# Antibody edits against ribonuclease VapC

Target, ribonuclease VapC from Rhodobacterales: MIILDTNVLSEVQRPAPDPNVMAWLDAQEPGNLYVTAITAEELLFGAFILPTGDRKTRLVGTIEAMLQDDFAGRILPYDGAASLFYAMRVSRARERGVSIGHADGQIGAIVAAQQAASIATRDTAPFQAMGVGVINPWEYQP

Starting antibody Fv, numbered sequentially along each chain: VH: QVQLVQSGAEVKKPGASVKVSCKAFGYKFTDYSIHWVRQAPGQGLEWVGWIIPSSGNTNYAQKFQGRVTMTRDTSISTAYMELSRLRSDDTAVYYCARKQVSGVRFAIWGQGTMVTVSS VL: DIQMTQSPSSVSASVGDRVTIACRASESEDSKLNWYQQRPGKAPQLLIYAASNLQSGVPSRFSGSGSGTDFTLTINSLQPEDFATYYCQQYGDERLTFGGGTKLEIK

In silico complex, binder last:
Amino acid sequence: MIILDTNVLSEVQRPAPDPNVMAWLDAQEPGNLYVTAITAEELLFGAFILPTGDRKTRLVGTIEAMLQDDFAGRILPYDGAASLFYAMRVSRARERGVSIGHADGQIGAIVAAQQAASIATRDTAPFQAMGVGVINPWEYQP
Amino acid sequence: QVQLVQSGAEVKKPGASVKVSCKAFGYKFTDYSIHWVRQAPGQGLEWVGWIIPSSGNTNYAQKFQGRVTMTRDTSISTAYMELSRLRSDDTAVYYCARKQVSGVRFAIWGQGTMVTVSS
Amino acid sequence: DIQMTQSPSSVSASVGDRVTIACRASESEDSKLNWYQQRPGKAPQLLIYAASNLQSGVPSRFSGSGSGTDFTLTINSLQPEDFATYYCQQYGDERLTFGGGTKLEIK
């Protein structure tokens, strides 16, 4: 189980996506790729706040189709188990003087609540501080 | 290893229907969407639509809406495209292709199925 | 739907030549454009994805460039196996479209 952070999915939507990220995604089994409800919210919200026009309409449609079709049944909720991991892991990082953003804390907590899961992200530091397995697709060499 | 194998050539009369099959080998069929693309003799490529094998969800090009039906049988890793009310301008090679994980691009194609519509 | 206009429709060239093929989108699609090669009687083969990235196993004499509405495929030092038809394909919206194709013929 590999959970994709928001920045990985945002990279695919960029005008010129990083070829290492694209190649890493192509090397994965799609059934092993998950997203969190936090990432789904971040992607949708980022699109919905754009000015009205063709760019917004296309991006909203693309994100909705991806979540509904590509990640059907593989959008992980923030639930009671995740909330316990959030409290434990974020509080312990705070004791060490490491500040973790609320959304990153929730995503990392969902990852920590899964058995044998890793997160794929460009921003590795907060998830390393939470003691979860981390993969950086921008460093992938095929 | 990873391949798509399509059913054989078909000859149909105008007004009939055709159902082309696309059997997947060497990968988990339900993990990837299947797209259908056709090519009339001496013409370019034309996108027909896609199916998501895990859900059965489909999306069709506007030109084919109401005449095309895409289905699958996950027990035999096979996608199908059925085109009804055939016309002579539906004469084409019909390809299935597997979408890559990243972006909408096709590295894996079936061999094509020639469908000829003539009276 | 985003319409793709491909030019030229055909070109005659010799082995060793440099050829450039153009594709224009009716609306901006960022870099969401792929290039395919099709040999007679064969399925298309992916050459270039996301405007400029070389597909694995494709020779370095192929290159792609452009973004927005204007895209080019360049073939340096043509080889005998390069005489084929070339297609662009956009994915800037949910419904895909291909260019009309460019037939590259031996002179």

All structures and outcomes here are computed predictions, with no binding measurements behind them.

## Step 1: heavy Y to M at position 32, light E to Q at position 27

Heavy Y32 rests on target P30. Light E27 pairs with target R58 but lies near the like-charged D54. Is this variant predicted to bind better or worse than its parent, the starting design?

Result: Neither; about the same, so the parent stays. Methionine keeps the proline contact, while glutamine gives up both attraction and repulsion, which may cancel.

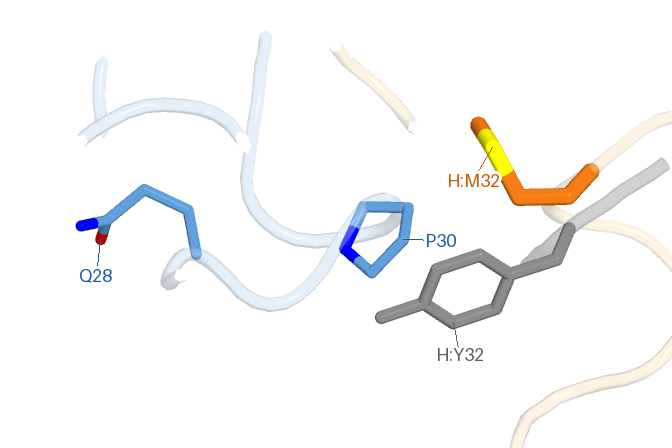
Heavy Y (gray) to M (orange) at position 32, with target Q28 and P30 (blue). Dashes in these pictures mark polar contacts in a single prediction; the text follows the consensus of the predictions, so the two can differ.

## Step 2: heavy V to F at position 101

In CDR-H3, V101 touches target L25, D26 and P30. Does predicted binding drop?

Result: No, it climbs, and this becomes the parent. Phenylalanine keeps target P30 and reaches L33, D70 and F71, probably filling a largely hydrophobic pocket.

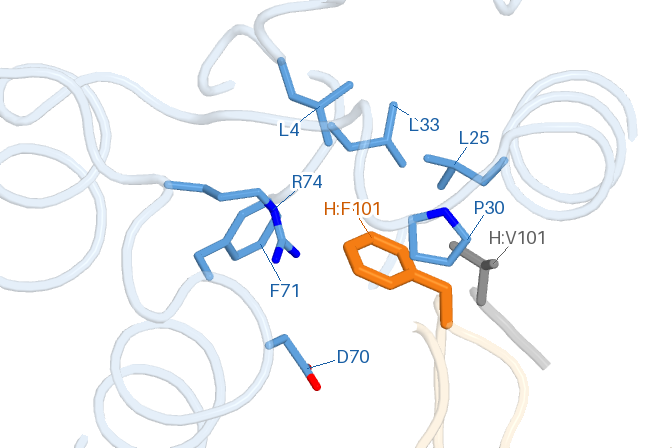
Heavy V to F at position 101, with target P30, L33, D70 and F71.

## Step 3: light Y to E at position 49

This framework tyrosine lies against target M22. Is modelled binding stronger or weaker?

Result: Weaker, so tyrosine stays. No reliable pose emerges, but a carboxylate likely makes a poor neighbour for nonpolar methionine.

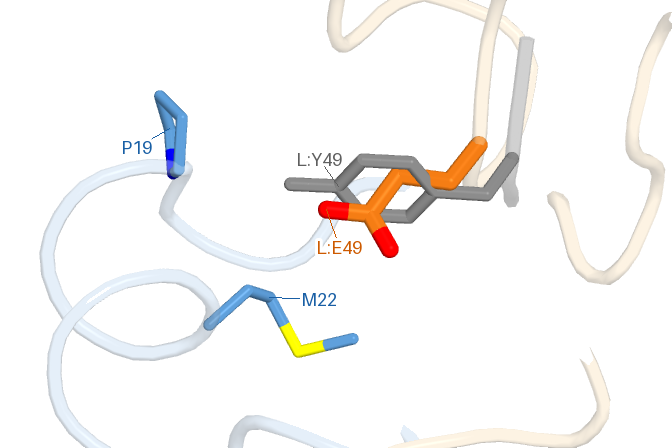
Light Y to E at position 49, with target P19 and M22.

## Step 4: heavy K to N at position 99

Heavy K99 forms a salt bridge with target D70. Does the edit raise predicted binding?

Result: It doesn't; it lowers it sharply, and lysine stays. The pose is uncertain, but short, neutral asparagine cannot supply the salt bridge, a likely cause.

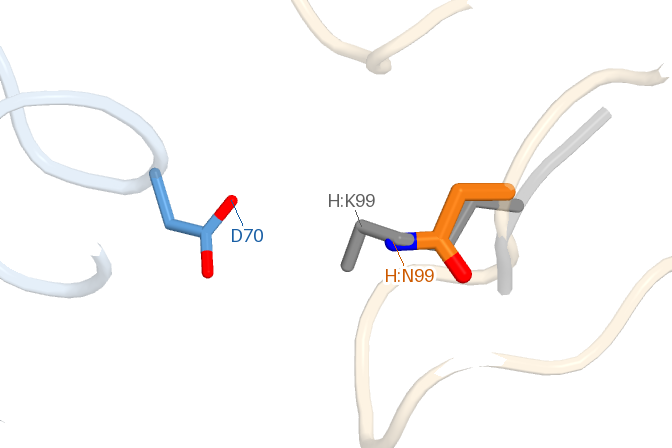
Heavy K to N at position 99, with target D70.

## Step 5: heavy F to K at position 101, light K to H at position 32

Heavy F101 sits among target P30, L33, D70 and F71; light K32 grazes target Q13. Should we expect a gain in binding?

Result: No, a large loss is predicted, and neither edit is kept. The model cannot place this variant reliably. Burying lysine's charge could be costly, though either edit may contribute.

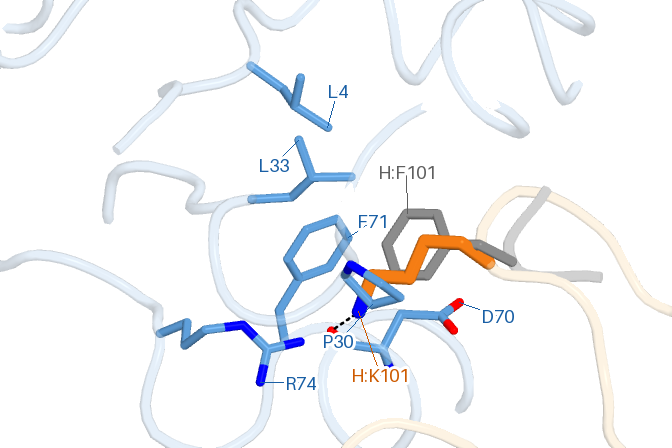
Heavy F to K at position 101, with target P30, L33, D70 and F71.

## Step 6: heavy K to R at position 99, heavy Q to S at position 100

Heavy K99 pairs with target D70, while heavy Q100 brushes target D26. Would modelled binding be better or worse than the parent's?

Result: Neither; about the same, and the parent stands. Arginine preserves the salt bridge and serine remains marginal, suggesting that positive charge is what heavy position 99 needs.

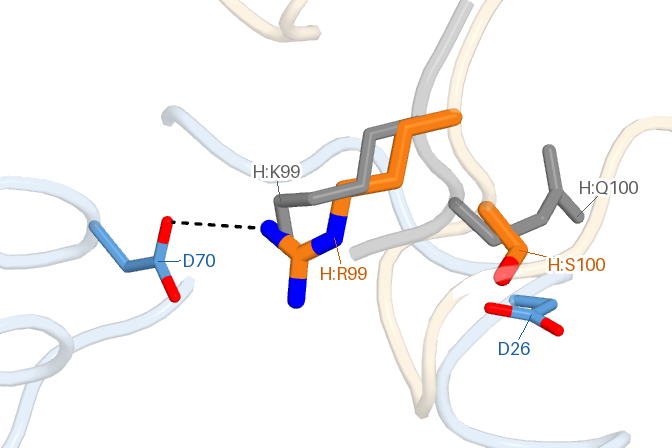
Heavy K to R at position 99 and Q to S at position 100, with target D26 and D70.

## Step 7: heavy F to V at position 101, light S to M at position 31

Heavy F101 occupies its pocket; light S31 hydrogen-bonds to the backbone of target P15. Does predicted binding drop?

Result: No, it holds steady, leaving the parent unchanged. Valine loses target L33, D70 and F71, and methionine loses the hydrogen bond. Given step 2, something may compensate, perhaps new hydrogen bonds to target D26, D69 and Q13.

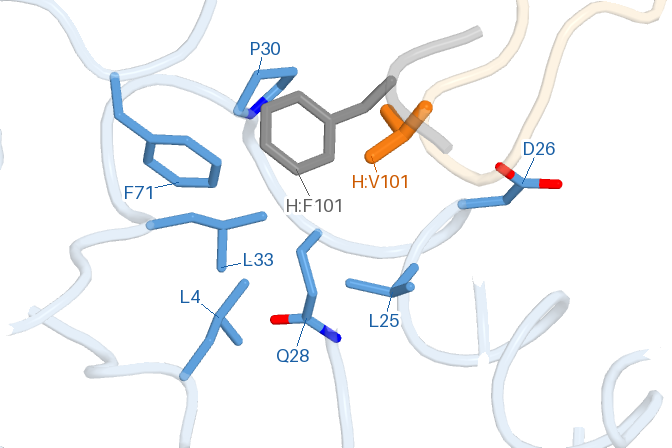
Heavy F to V at position 101, with target L25, D26, P30 and F71.

## Step 8: heavy S to L at position 102

Heavy S102 touches target V12, M22 and L25 and hydrogen-bonds to D26. Is computed binding stronger or weaker?

Result: Much stronger, giving a new parent. The pose shifts, and leucine nestles among target L9, V12, L25, M66 and F71, its backbone hydrogen-bonding to D70. Covering this hydrophobic helical surface probably drives the gain. Heavy S33 and K99 also pick up polar contacts with target D69.

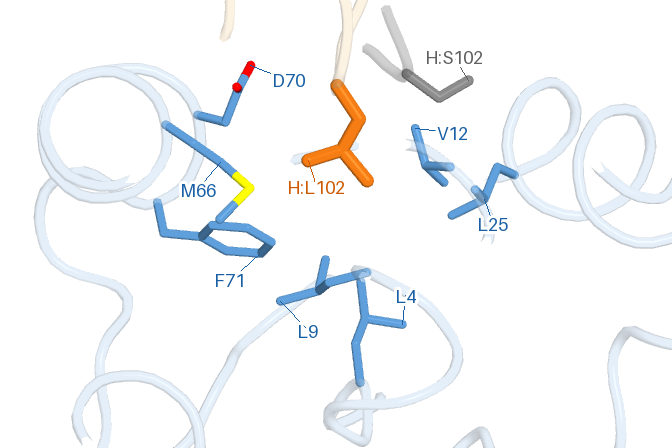
Heavy S to L at position 102, with target L9, V12, L25, M66 and F71.

## Step 9: heavy F to I at position 101

Heavy F101 still meets target P30, L33, D70 and F71. Does isoleucine raise predicted binding?

Result: It doesn't; it lowers it greatly, so phenylalanine stays. Isoleucine misses target F71, suggesting that the ring's reach or aromatic packing matters in this pose.

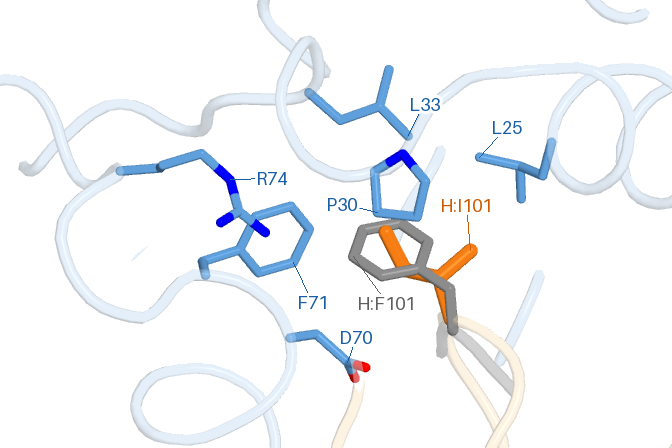
Heavy F to I at position 101, with target P30, L33 and F71.

## Step 10: heavy D to Y at position 31, heavy F to V at position 101

Heavy D31 touches target P30 and hydrogen-bonds to the G31 backbone; heavy F101 fills its pocket. Is this a predicted gain-of-binding variant?

Result: No, it loses heavily and is set aside. Tyrosine lies against target E29 and G31 without the hydrogen bond, and valine retains only target P30. An underfilled pocket fits step 9, but tyrosine may share responsibility.

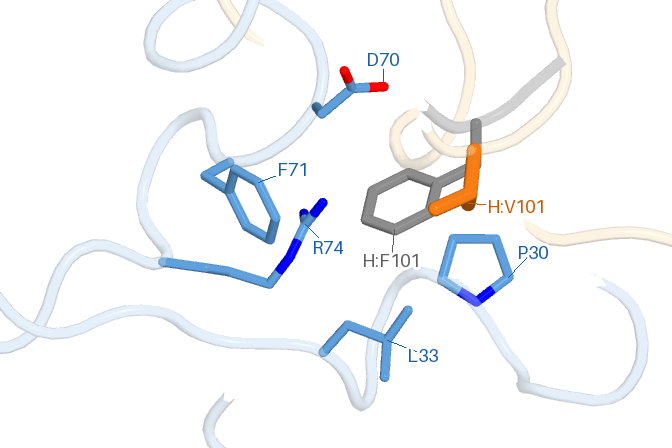
Heavy F to V at position 101, with target P30, L33 and F71.

## Step 11: heavy F to L at position 101

The parent's ring spans target P30, L33, D70 and F71. Is the leucine variant expected to bind better or worse?

Result: Far worse than the parent, which stays. Like isoleucine, leucine loses target F71, so hydrophobicity alone seems insufficient.

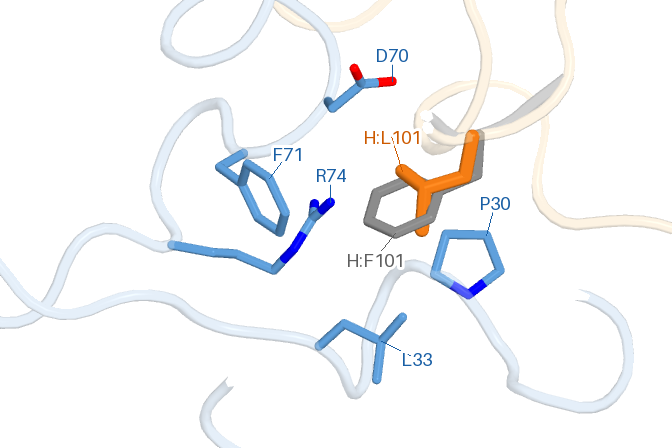
Heavy F to L at position 101, with target P30, L33 and F71.

## Step 12: light S to T at position 52

In CDR-L2, S52 skims target P15 and A16. Does modelled binding drop?

Result: No, it holds steady, and serine is retained. Threonine only grazes target P15, so its extra methyl probably has little to bury.

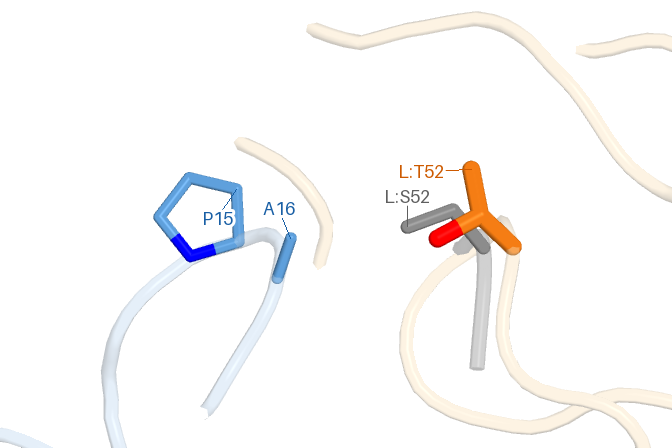
Light S to T at position 52, with target P15 and A16.

## Step 13: heavy G to V at position 103, light N to M at position 53

Heavy G103 lacks a consistent target contact; light N53 hydrogen-bonds to the backbone of target P15. Is predicted binding stronger or weaker?

Result: Stronger, and both edits enter the parent. Valine brushes target V12 and M22, while methionine lies along target A16, P17 and P19. A flexible nonpolar chain plausibly suits this proline-rich stretch, though neither edit is tested alone.

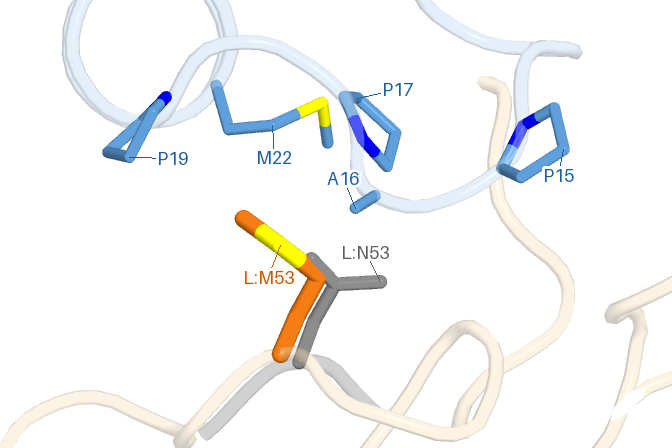
Light N to M at position 53, with target P15, A16, P17 and P19.

## Step 14: heavy L to P at position 102, light M to L at position 53

Heavy L102 covers the target's hydrophobic helical surface, and light M53 its proline-rich stretch. Do these edits raise computed binding?

Result: They don't; they lower it and are dropped. Proline loses target L9, M66 and F71 and the backbone hydrogen bond to D70. Light L53 trades target A16 and P17 for M22. Either change could explain the decline.

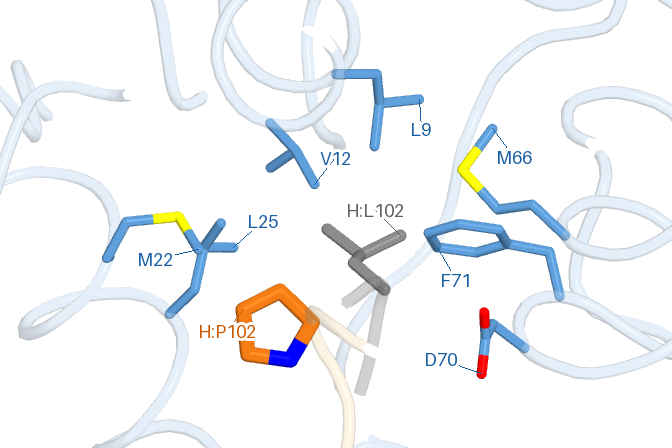
Heavy L to P at position 102, with target L9, V12, M66 and D70.

## Step 15: heavy F to I at position 101, light M to F at position 53

Heavy F101's pocket now also includes target L4 and L25; light M53 touches target A16, P17 and P19. Should we expect a gain in binding?

Result: No, a large loss is predicted, so the parent remains. Isoleucine misses target L4, L25 and F71, while light F53 meets target P17, P19 and M22. Step 9 suggests isoleucine alone could account for this.

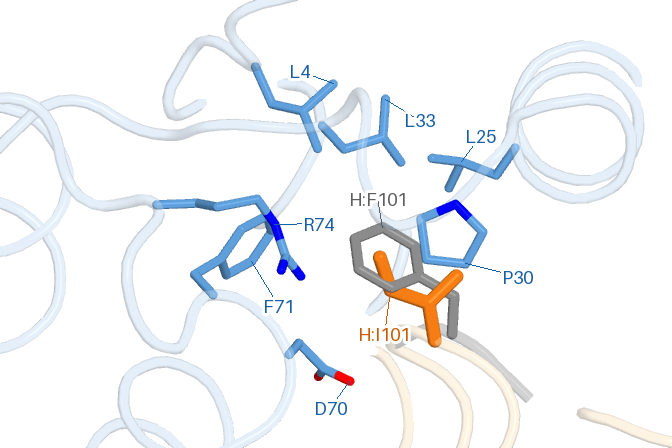
Heavy F to I at position 101, with target L4, L25 and F71.

## Step 16: light S to L at position 31

In CDR-L1, S31 rests against target P15. Would predicted binding be better or worse?

Result: Worse than the parent, so serine stays. Leucine finds no lasting contact, and light M53 loses target A16. Despite new contacts elsewhere, the larger side chain may fit this edge poorly.

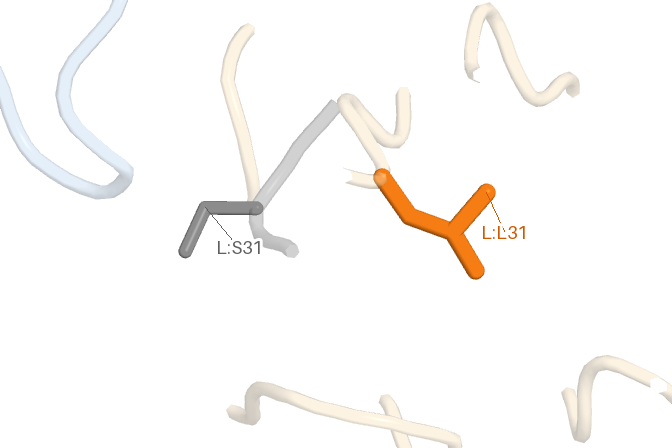
Light S to L at position 31, with the parent laid onto the new pose and no target residue close enough to draw.

## What this target wants from a binder

The best design carries heavy V to F at position 101, S to L at position 102 and G to V at position 103, plus light N to M at position 53. It is predicted to bind far better than the start, with a confidently modelled interface.

Its sequence: VH: QVQLVQSGAEVKKPGASVKVSCKAFGYKFTDYSIHWVRQAPGQGLEWVGWIIPSSGNTNYAQKFQGRVTMTRDTSISTAYMELSRLRSDDTAVYYCARKQFLVVRFAIWGQGTMVTVSS VL: DIQMTQSPSSVSASVGDRVTIACRASESEDSKLNWYQQRPGKAPQLLIYAASMLQSGVPSRFSGSGSGTDFTLTINSLQPEDFATYYCQQYGDERLTFGGGTKLEIK

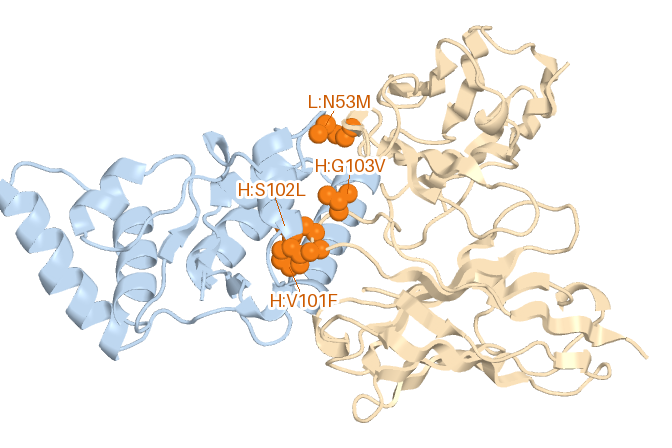
The final complex, with the target pale blue, the binder pale orange and side chains that differ from the start as orange spheres.

The predictions favor a hydrophobic CDR-H3 tip: phenylalanine at heavy 101 reaching target F71, and leucine at heavy 102 against target L9, V12, L25 and M66. Positive charges flank it, with heavy K99 pairing with target D69 and D70, and heavy R105 with target D26. On the light chain, they favor tyrosine at 49, a small serine at 31 and methionine at 53, the last tested together with heavy valine at 103.

They disfavor removing the charge at heavy 99, or placing glutamate at light 49 or leucine at light 31. Lysine at heavy 101 and proline at heavy 102 look risky, though each appears only with another edit. Once heavy L102 is present, every variant that trades the ring at heavy 101 for an aliphatic side chain is predicted to bind far worse.